# Side-chain preferences of a minibinder against a phage Cro-like repressor

An isoleucine on a surface loop marks the binding site on this phage Cro-like repressor from Lactobacillaceae. A tyrosine lies beside it, and the neighboring helices present lysine, arginine and small polar side chains.

Target sequence: MPKINLSFIKKRRQSLGLNQSEMAKRLGMSSKSNYSRYETGIYTFDSTHVPLLAAALKVSMDSLYTRKVSNLETLSNIPAQREEAVK

Starting minibinder, 90 residues: NNNGGGGGQTVDPEEWAENATDDDMETLAENLEAEERVTPNDRRFYRFMRRAIRILKRLKKKGLLSKRKLKALRRLKKYLKRLKKKLAAQ

Here is the predicted structure of the unmutated complex.
Amino acid sequence: MPKINLSFIKKRRQSLGLNQSEMAKRLGMSSKSNYSRYETGIYTFDSTHVPLLAAALKVSMDSLYTRKVSNLETLSNIPAQREEAVK
Amino acid sequence: NNNGGGGGQTVDPEEWAENATDDDMETLAENLEAEERVTPNDRRFYRFMRRAIRILKRLKKKGLLSKRKLKALRRLKKYLKRLKKKLAAQ
Repeated sequence: MPKINLSFIKKRRQSLGLNQSEMAKRLGMSSKSNYSRYETGIYTFDSTHVPLLAAALKVSMDSLYTRKVSNLETLSNIPAQREEAVK
Repeated sequence: NNNGGGGGQTVDPEEWAENATDDDMETLAENLEAEERVTPNDRRFYRFMRRAIRILKRLKKKGLLSKRKLKALRRLKKYLKRLKKKLAAQ
């Protein structure tokens, strides 16, 4: 079952230079402490949050979910490390 | 359903307490300490955190909490004491 990928959300937010106060604003939340409960995994983002997250993070909604295991990435070496290290 | 004023469902407090990172606990504690307002979801959050802290205290007794988590735990307990008082005043 797909779940919201909190690690991706956090990394993507940080890469865009967005702090949690700004995320709270974009999601219509009252405070950064409320947003923090979601990003730390205490509250679960629901369907009303997904389009707003996608818009704020400039990604597709599908990108917000944990990827299913694929035949290409299950047991092979991690090409992302190789690519990040070279580039 | 409008009873909580929105917000998401909580995960299992035991699962959260066992899987939270040092960074998660520190960030949560910092942002909660800055918060002065009480929202309708805070009663559910209070109940969640009471259960989570019970687990964290058990991990502390076993020596399984990092120094960063021990510090965050103290800060979270202080916040919950304040939150309990504010919820009782509503």

All complexes described here are computational models, and the binding outcomes are predictions drawn from them, not measurements.

In the starting design, binder W16, L28, F45 and F48 gather around that isoleucine, target I42. The binder's N-terminal loop pairs with the backbone of target I42 and T44, while binder D23 and D42 form salt bridges with target K10 and R37, respectively. Each mutant is built on and compared with the current lead, which is initially the starting design.

## L28H/A34L

Binder L28, in helix 2, rests against target S36, R37 and I42, while loop residue A34 only grazes target K32. The mutant ranks lower and is set aside. It has no reliable modeled pose. A polar histidine may suit target I42 less well than leucine, but the two mutations are not separated.

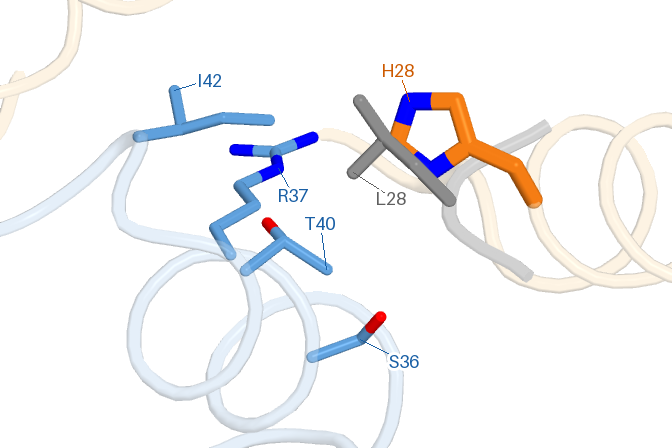
L28H is shown with target S36, R37, T40 and I42, with the old side chain in gray, the new one in orange and target residues in blue. In every panel, a dashed line is a polar contact in that particular model; the description keeps to bonds found in a majority of the models.

## D24N

Binder D24, in helix 2, lies against target T40. Changing it to asparagine is expected to reduce affinity, so aspartate stays. The complex cannot be modeled with confidence. Because asparagine is similar in size but neutral, the result suggests that negative charge matters here, perhaps owing to nearby target K10.

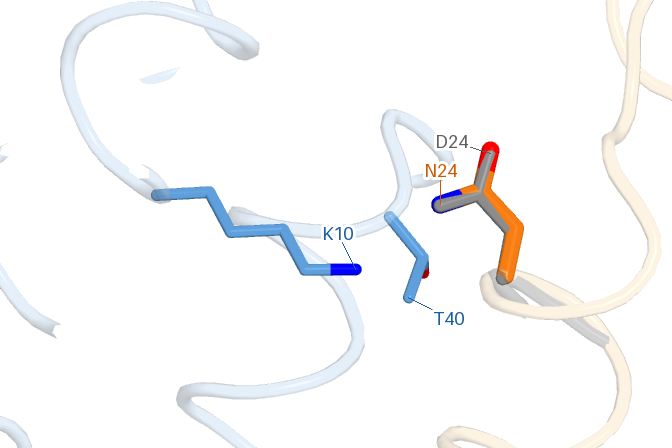
D24N is shown with target K10 and T40.

## G7W/D24S

Binder loop residue G7 has marginal contact with target Y38 and D46, and binder D24 meets target T40. This mutant ranks far lower and is dropped. No dependable pose emerges. Serine again removes the charge at position 24, and tryptophan may crowd the loop, though the share of each is unknown.

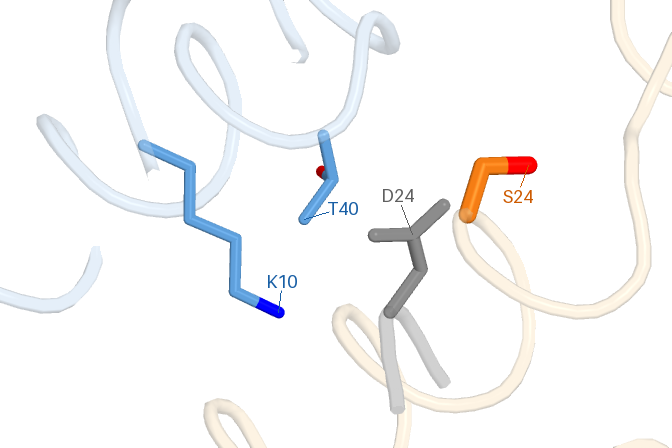
D24S appears beside target K10 and T40.

## L28K/E35K

Binder L28 contacts target S36, R37 and I42, and loop residue E35 hydrogen-bonds to target S31 and S33. The double lysine mutant is expected to be a much weaker binder and is not kept. Its placement is uncertain, but added positive charge is plausibly unfavorable near target K32 and R37.

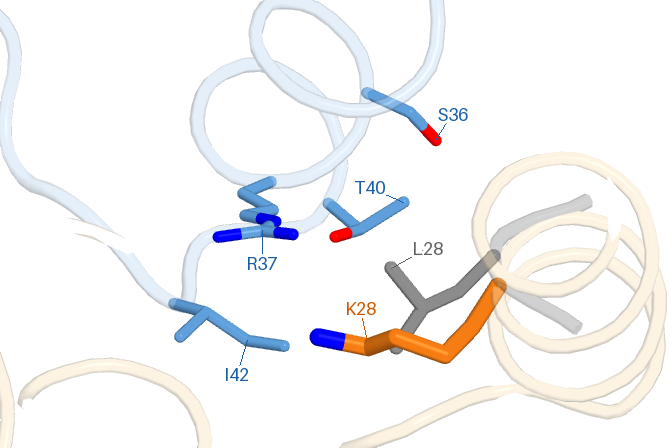
L28K is laid onto the earlier design's pose beside target S36, R37, T40 and I42.

## W16D/T27S

Binder W16, in helix 1, covers target G41 and I42 and hydrogen-bonds to the backbone of target T40. Binder T27, in helix 2, brushes target Q20 and S36. The pair is expected to reduce affinity sharply, leaving the lead unchanged. No pose is well supported. Aspartate offers neither the indole's broad surface nor its hydrogen-bond donor, a likely cost, although T27S may contribute.

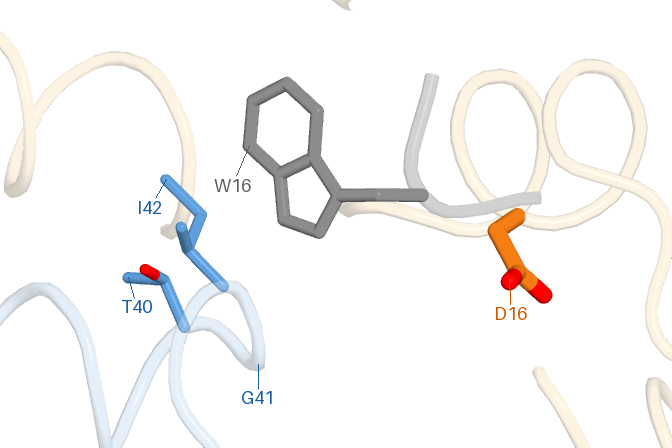
W16D is overlaid on the earlier design's pose with target T40, G41 and I42.

## Q9H/N31W

Binder loop residue Q9 pairs through its backbone with target T44. Binder N31, in helix 2, hydrogen-bonds to target Q20 and S36 and sits against target K32 and S33. The mutant ranks far lower and is discarded. Its contacts cannot be assigned reliably. Tryptophan may be too large for position 31, but an effect of Q9H is not excluded.

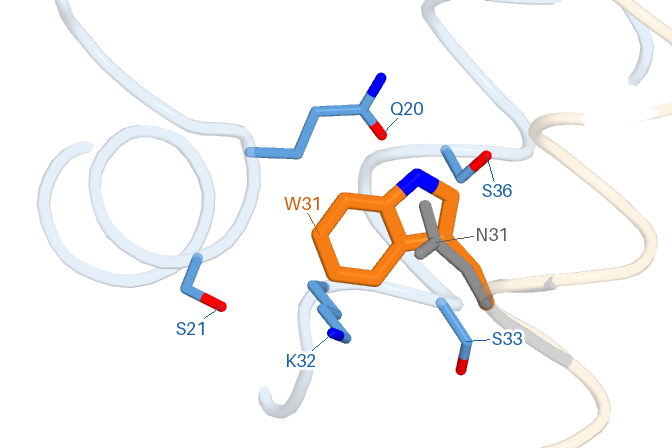
N31W is placed on the earlier design's pose among target Q20, S21, K32, S33 and S36.

## G8P

Binder G8, in the N-terminal loop, scarcely reaches target T44. Proline here is expected to enhance affinity, and the mutant becomes the current lead. The new ring rests on target Y43. Proline also restricts the backbone, which may lower the cost of ordering a glycine-rich segment against the target.

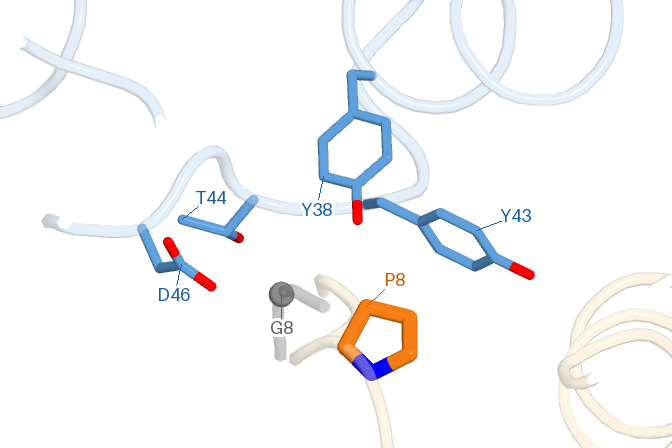
G8P is shown with target Y38, Y43, T44 and D46.

## T39D

Binder T39, in the loop before helix 3, makes only glancing contact with target S30 and R37. The mutant ranks higher, so T39D joins G8P in the current lead. The aspartate hydrogen-bonds to target N34, and its charge probably also suits the neighborhood of target R37.

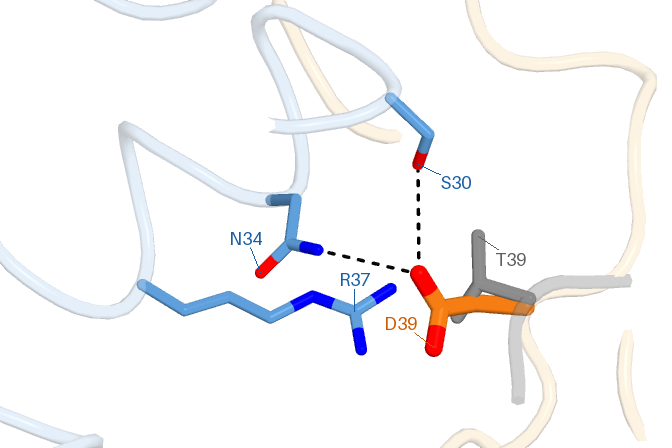
T39D is shown with target S30, N34 and R37.

## D24Q

In the current lead, binder D24 forms a salt bridge with target K10 as well as touching target T40. Glutamine is expected to reduce affinity greatly and is not adopted. It keeps the T40 contact but loses the salt bridge. Other contacts shift too: binder T27 and L28 now meet target T40, while binder L28, N31 and E35 lose contacts with target S36, S33 and S31, respectively. The short, charged aspartate may help position all of helix 2.

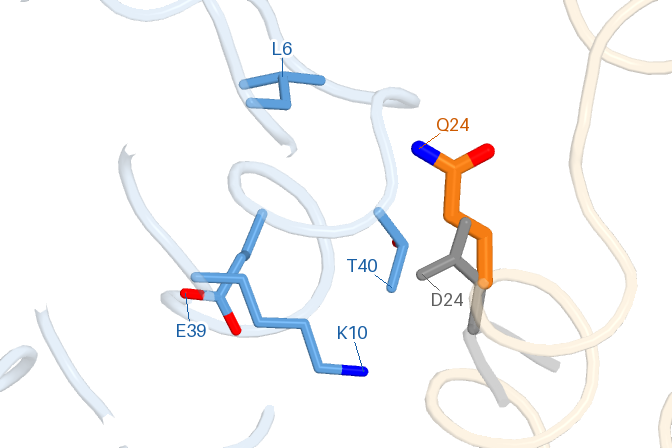
D24Q is shown with target L6, K10, E39 and T40.

## F48G

Binder F48, in helix 3, leans on target I42. The glycine mutant ranks far lower, and phenylalanine is retained. Position 48 no longer makes a stable target contact, and the salt bridge between binder D24 and target K10 is among other losses. The ring likely both buries target I42 and supports the surrounding interface, while glycine may also destabilize the helix.

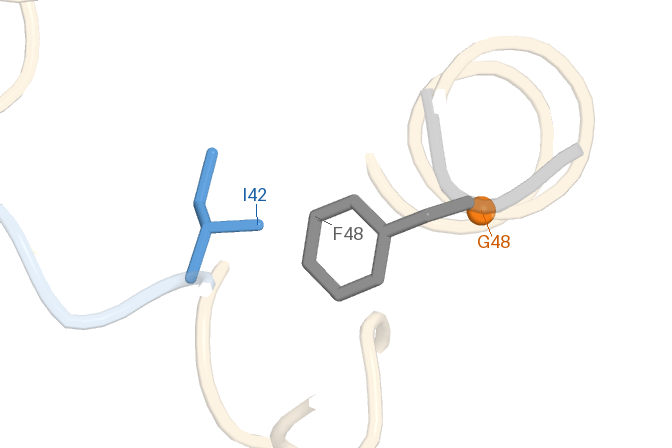
F48G appears opposite target I42.

## T10E/D24Q

Binder loop residue T10 lies on target Y43, and binder D24 engages target K10 and T40. A much weaker binder is expected, and neither mutation is kept. Binder E10 still touches target Y43, but Q24 lacks the salt bridge. Although binder T27 gains a hydrogen bond to target K10, binder L28 parts from target S36 and R37. D24Q alone also ranks far lower, so it could account for this result.

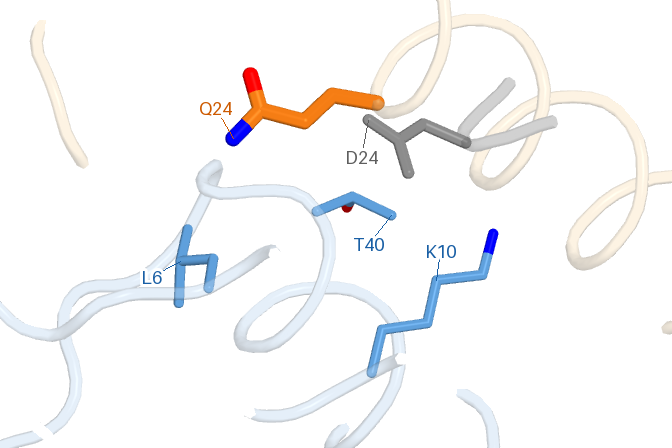
D24Q in the double mutant is shown with target L6, K10 and T40.

## L28Y/F45D

Binder L28 and helix 3 residue F45 both contact target R37 and I42, and they also reach target S36 and Y43, respectively. The mutant ranks far below the current lead, which stands. Modeling yields no trustworthy arrangement. A charge and a bulkier ring may together disrupt the nonpolar cluster around target I42.

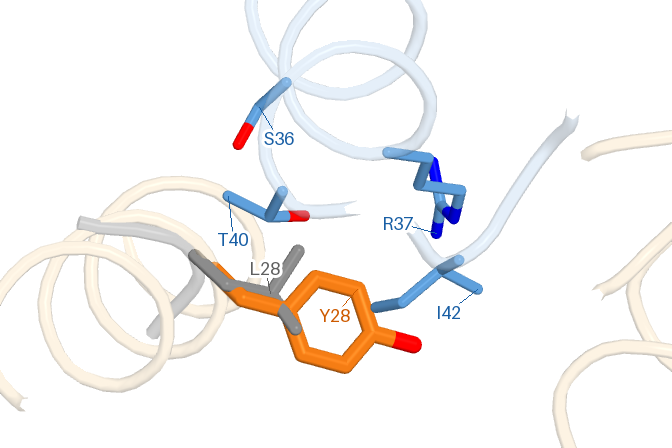
L28Y is shown with target S36, R37, T40 and I42.

## E35D

Binder E35 hydrogen-bonds to target S31 and S33 from its loop. Shortening it to aspartate leaves predicted affinity about the same, and the lead keeps glutamate. Both hydrogen bonds persist, suggesting that either side-chain length can bring a carboxylate to these serines.

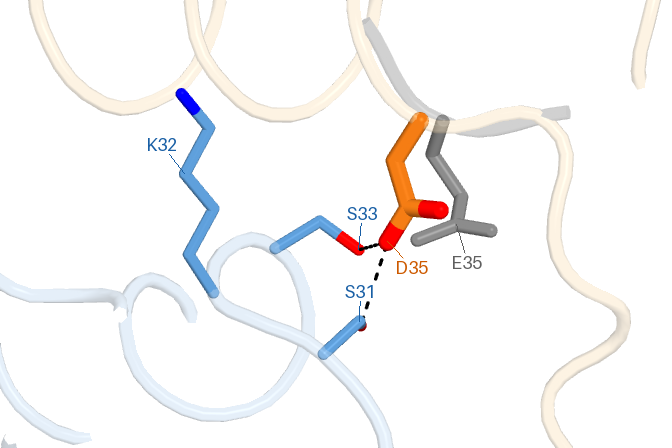
E35D is shown with target S31, K32 and S33.

## Q9F

Binder Q9 shares a main-chain hydrogen bond with target T44. The phenylalanine mutant ranks about level with the current lead and is not carried forward. The bond survives, probably because it depends little on the side chain.

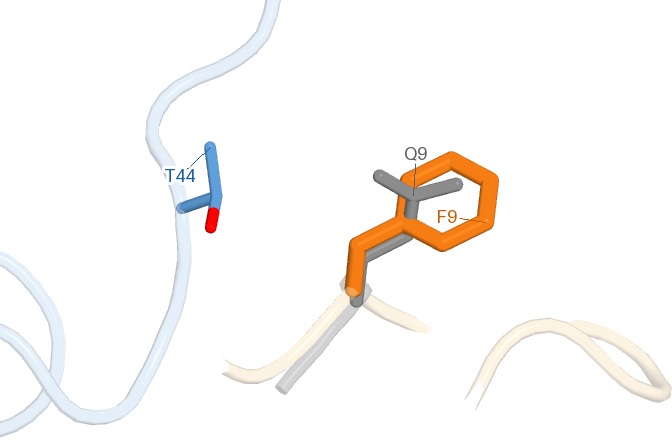
Q9F appears beside target T44.

## V11K/F45L

Binder loop residue V11 touches target G41 and pairs with the backbone of target I42, while binder F45 spans target R37, I42 and Y43. These mutations are expected to reduce affinity substantially and are rejected. The bound geometry is unresolved. Lysine brings charge near the nonpolar cluster and leucine offers less surface than phenylalanine, so either could be responsible.

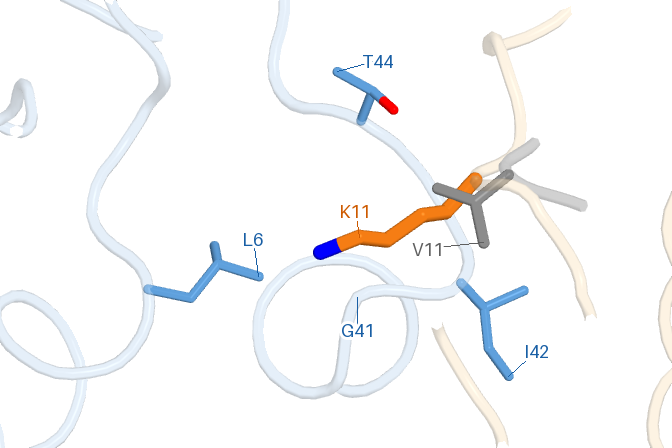
V11K is shown with target L6, G41, I42 and T44.

## L28A/R37V

Binder L28 sits against target S36, R37 and I42. The binder's own R37, in a loop, hydrogen-bonds to the backbone of target S30. The mutant ranks much lower and is dropped. No convincing pose is obtained. Alanine probably leaves a gap beside target I42, and valine has no side-chain donor to replace arginine's.

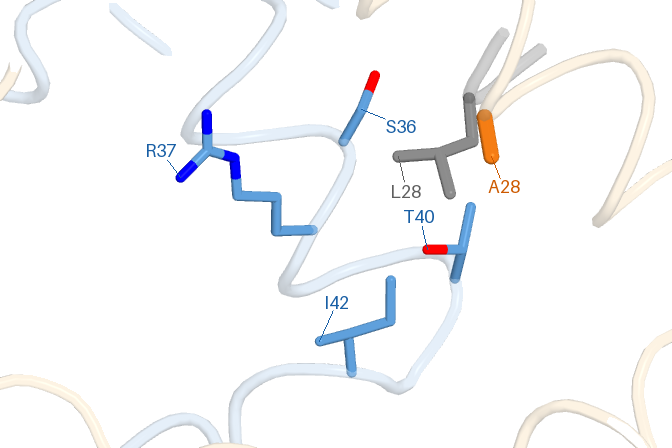
L28A is superposed on the earlier design's pose with target S36, R37, T40 and I42.

## T27I/A34D

Binder T27 lightly contacts target Q20 and S36, and binder A34 just reaches target K32. The mutant is expected to be a stronger binder, and both mutations enter the current lead. Binder D34 lies against target K32 and forms a salt bridge with it, whereas I27 only skims target Q20, S36 and T40. The new charge pair is a plausible explanation, although neither mutation is tested alone.

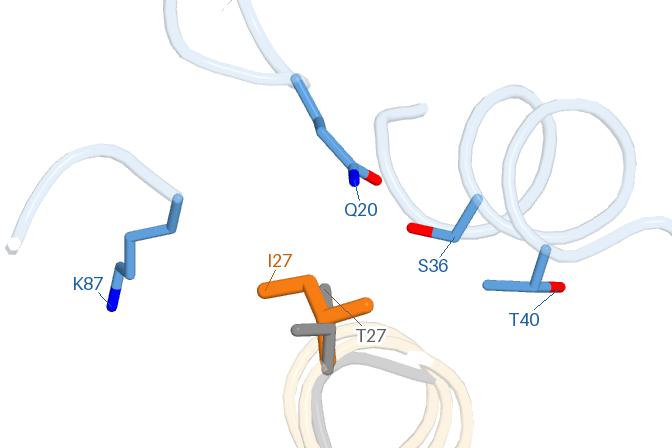
T27I is shown with target Q20, S36, T40 and K87.

## D23T/D24M

In helix 2 of the current lead, D23 forms a salt bridge with target K10, and D24 touches target T40. Replacing both gives a mutant that ranks far lower, so the aspartates remain. The model cannot place this binder reliably. Removing both acids near target K10 is the likely cause, consistent with the other neutral replacements at position 24.

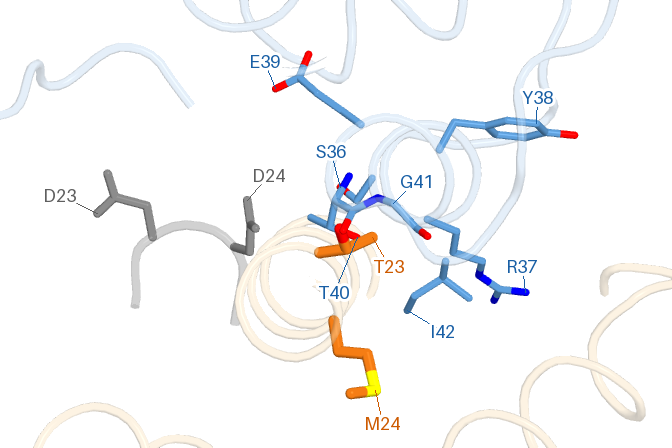
D23T/D24M is laid onto the earlier design's pose alongside target residues S36 through I42.

## T10I/N31S

Binder T10 rests on target Y43, while binder N31 hydrogen-bonds to target Q20 and S36 and contacts target K32 and S33. The mutant ranks higher and becomes the current lead. Binder I10 stays on target Y43, and binder S31 keeps the asparagine's partners except target Q20. Binder Q9, V11 and I27 gain packing against target T44, I42 and K10, respectively, while binder L28 and D34 lose some of theirs. Isoleucine may better match the tyrosine ring, and serine may fit more easily against the target helix, but their contributions cannot be separated.

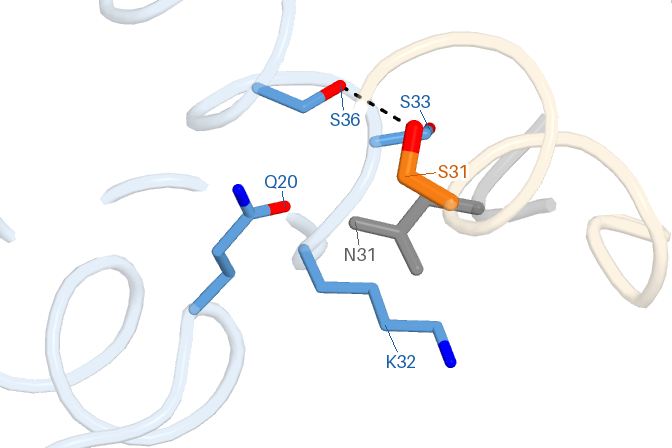
N31S is shown with target Q20, K32, S33 and S36.

## G8P/T10I/T27I/N31S/A34D/T39D

The best design overall carries these six mutations. It ranks far higher than the starting design, and its interface is predicted with confidence.

Final sequence: NNNGGGGPQIVDPEEWAENATDDDMEILAESLEDEERVDPNDRRFYRFMRRAIRILKRLKKKGLLSKRKLKALRRLKKYLKRLKKKLAAQ

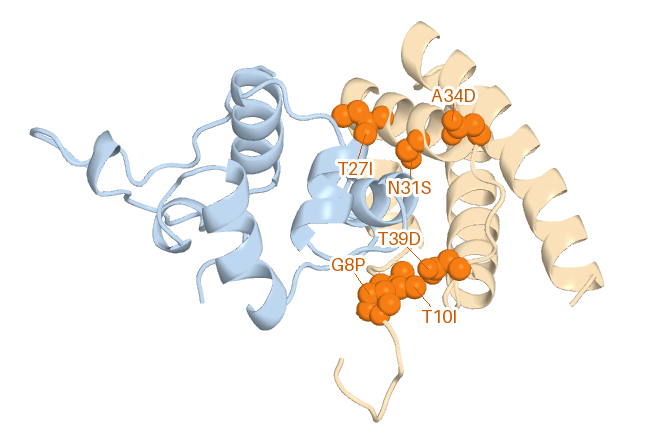
The whole final complex is shown with the target in pale blue, the binder in pale orange and the side chains that differ from the start as orange spheres.

## What the predictions favor

The predictions favor a nonpolar cluster around target I42, built from binder V11, W16, L28, F45 and F48. The evidence is most direct for F48, since the others change only in double mutants. Alongside this cluster, binder positions 9 and 11 pair with the target backbone. Position 9 accepts glutamine or phenylalanine, and the best design sets proline 8 and isoleucine 10 against target Y43.

Around this center, the models favor acidic side chains. Binder D23 and D24 pair with target K10, binder D34 with target K32, and binder D42 with target R37. Binder D39 hydrogen-bonds to target N34, and either acid at position 35 reaches target S33. A small polar residue at binder position 31 maintains the hydrogen bond to target S36.

The clearest changes to avoid are neutralizing binder D24 and stripping the side chain from F48. The double mutants also argue, less directly, against charged or smaller residues in the nonpolar cluster, replacement of L28, a bulky ring at position 31, and lysines facing the target's basic side chains.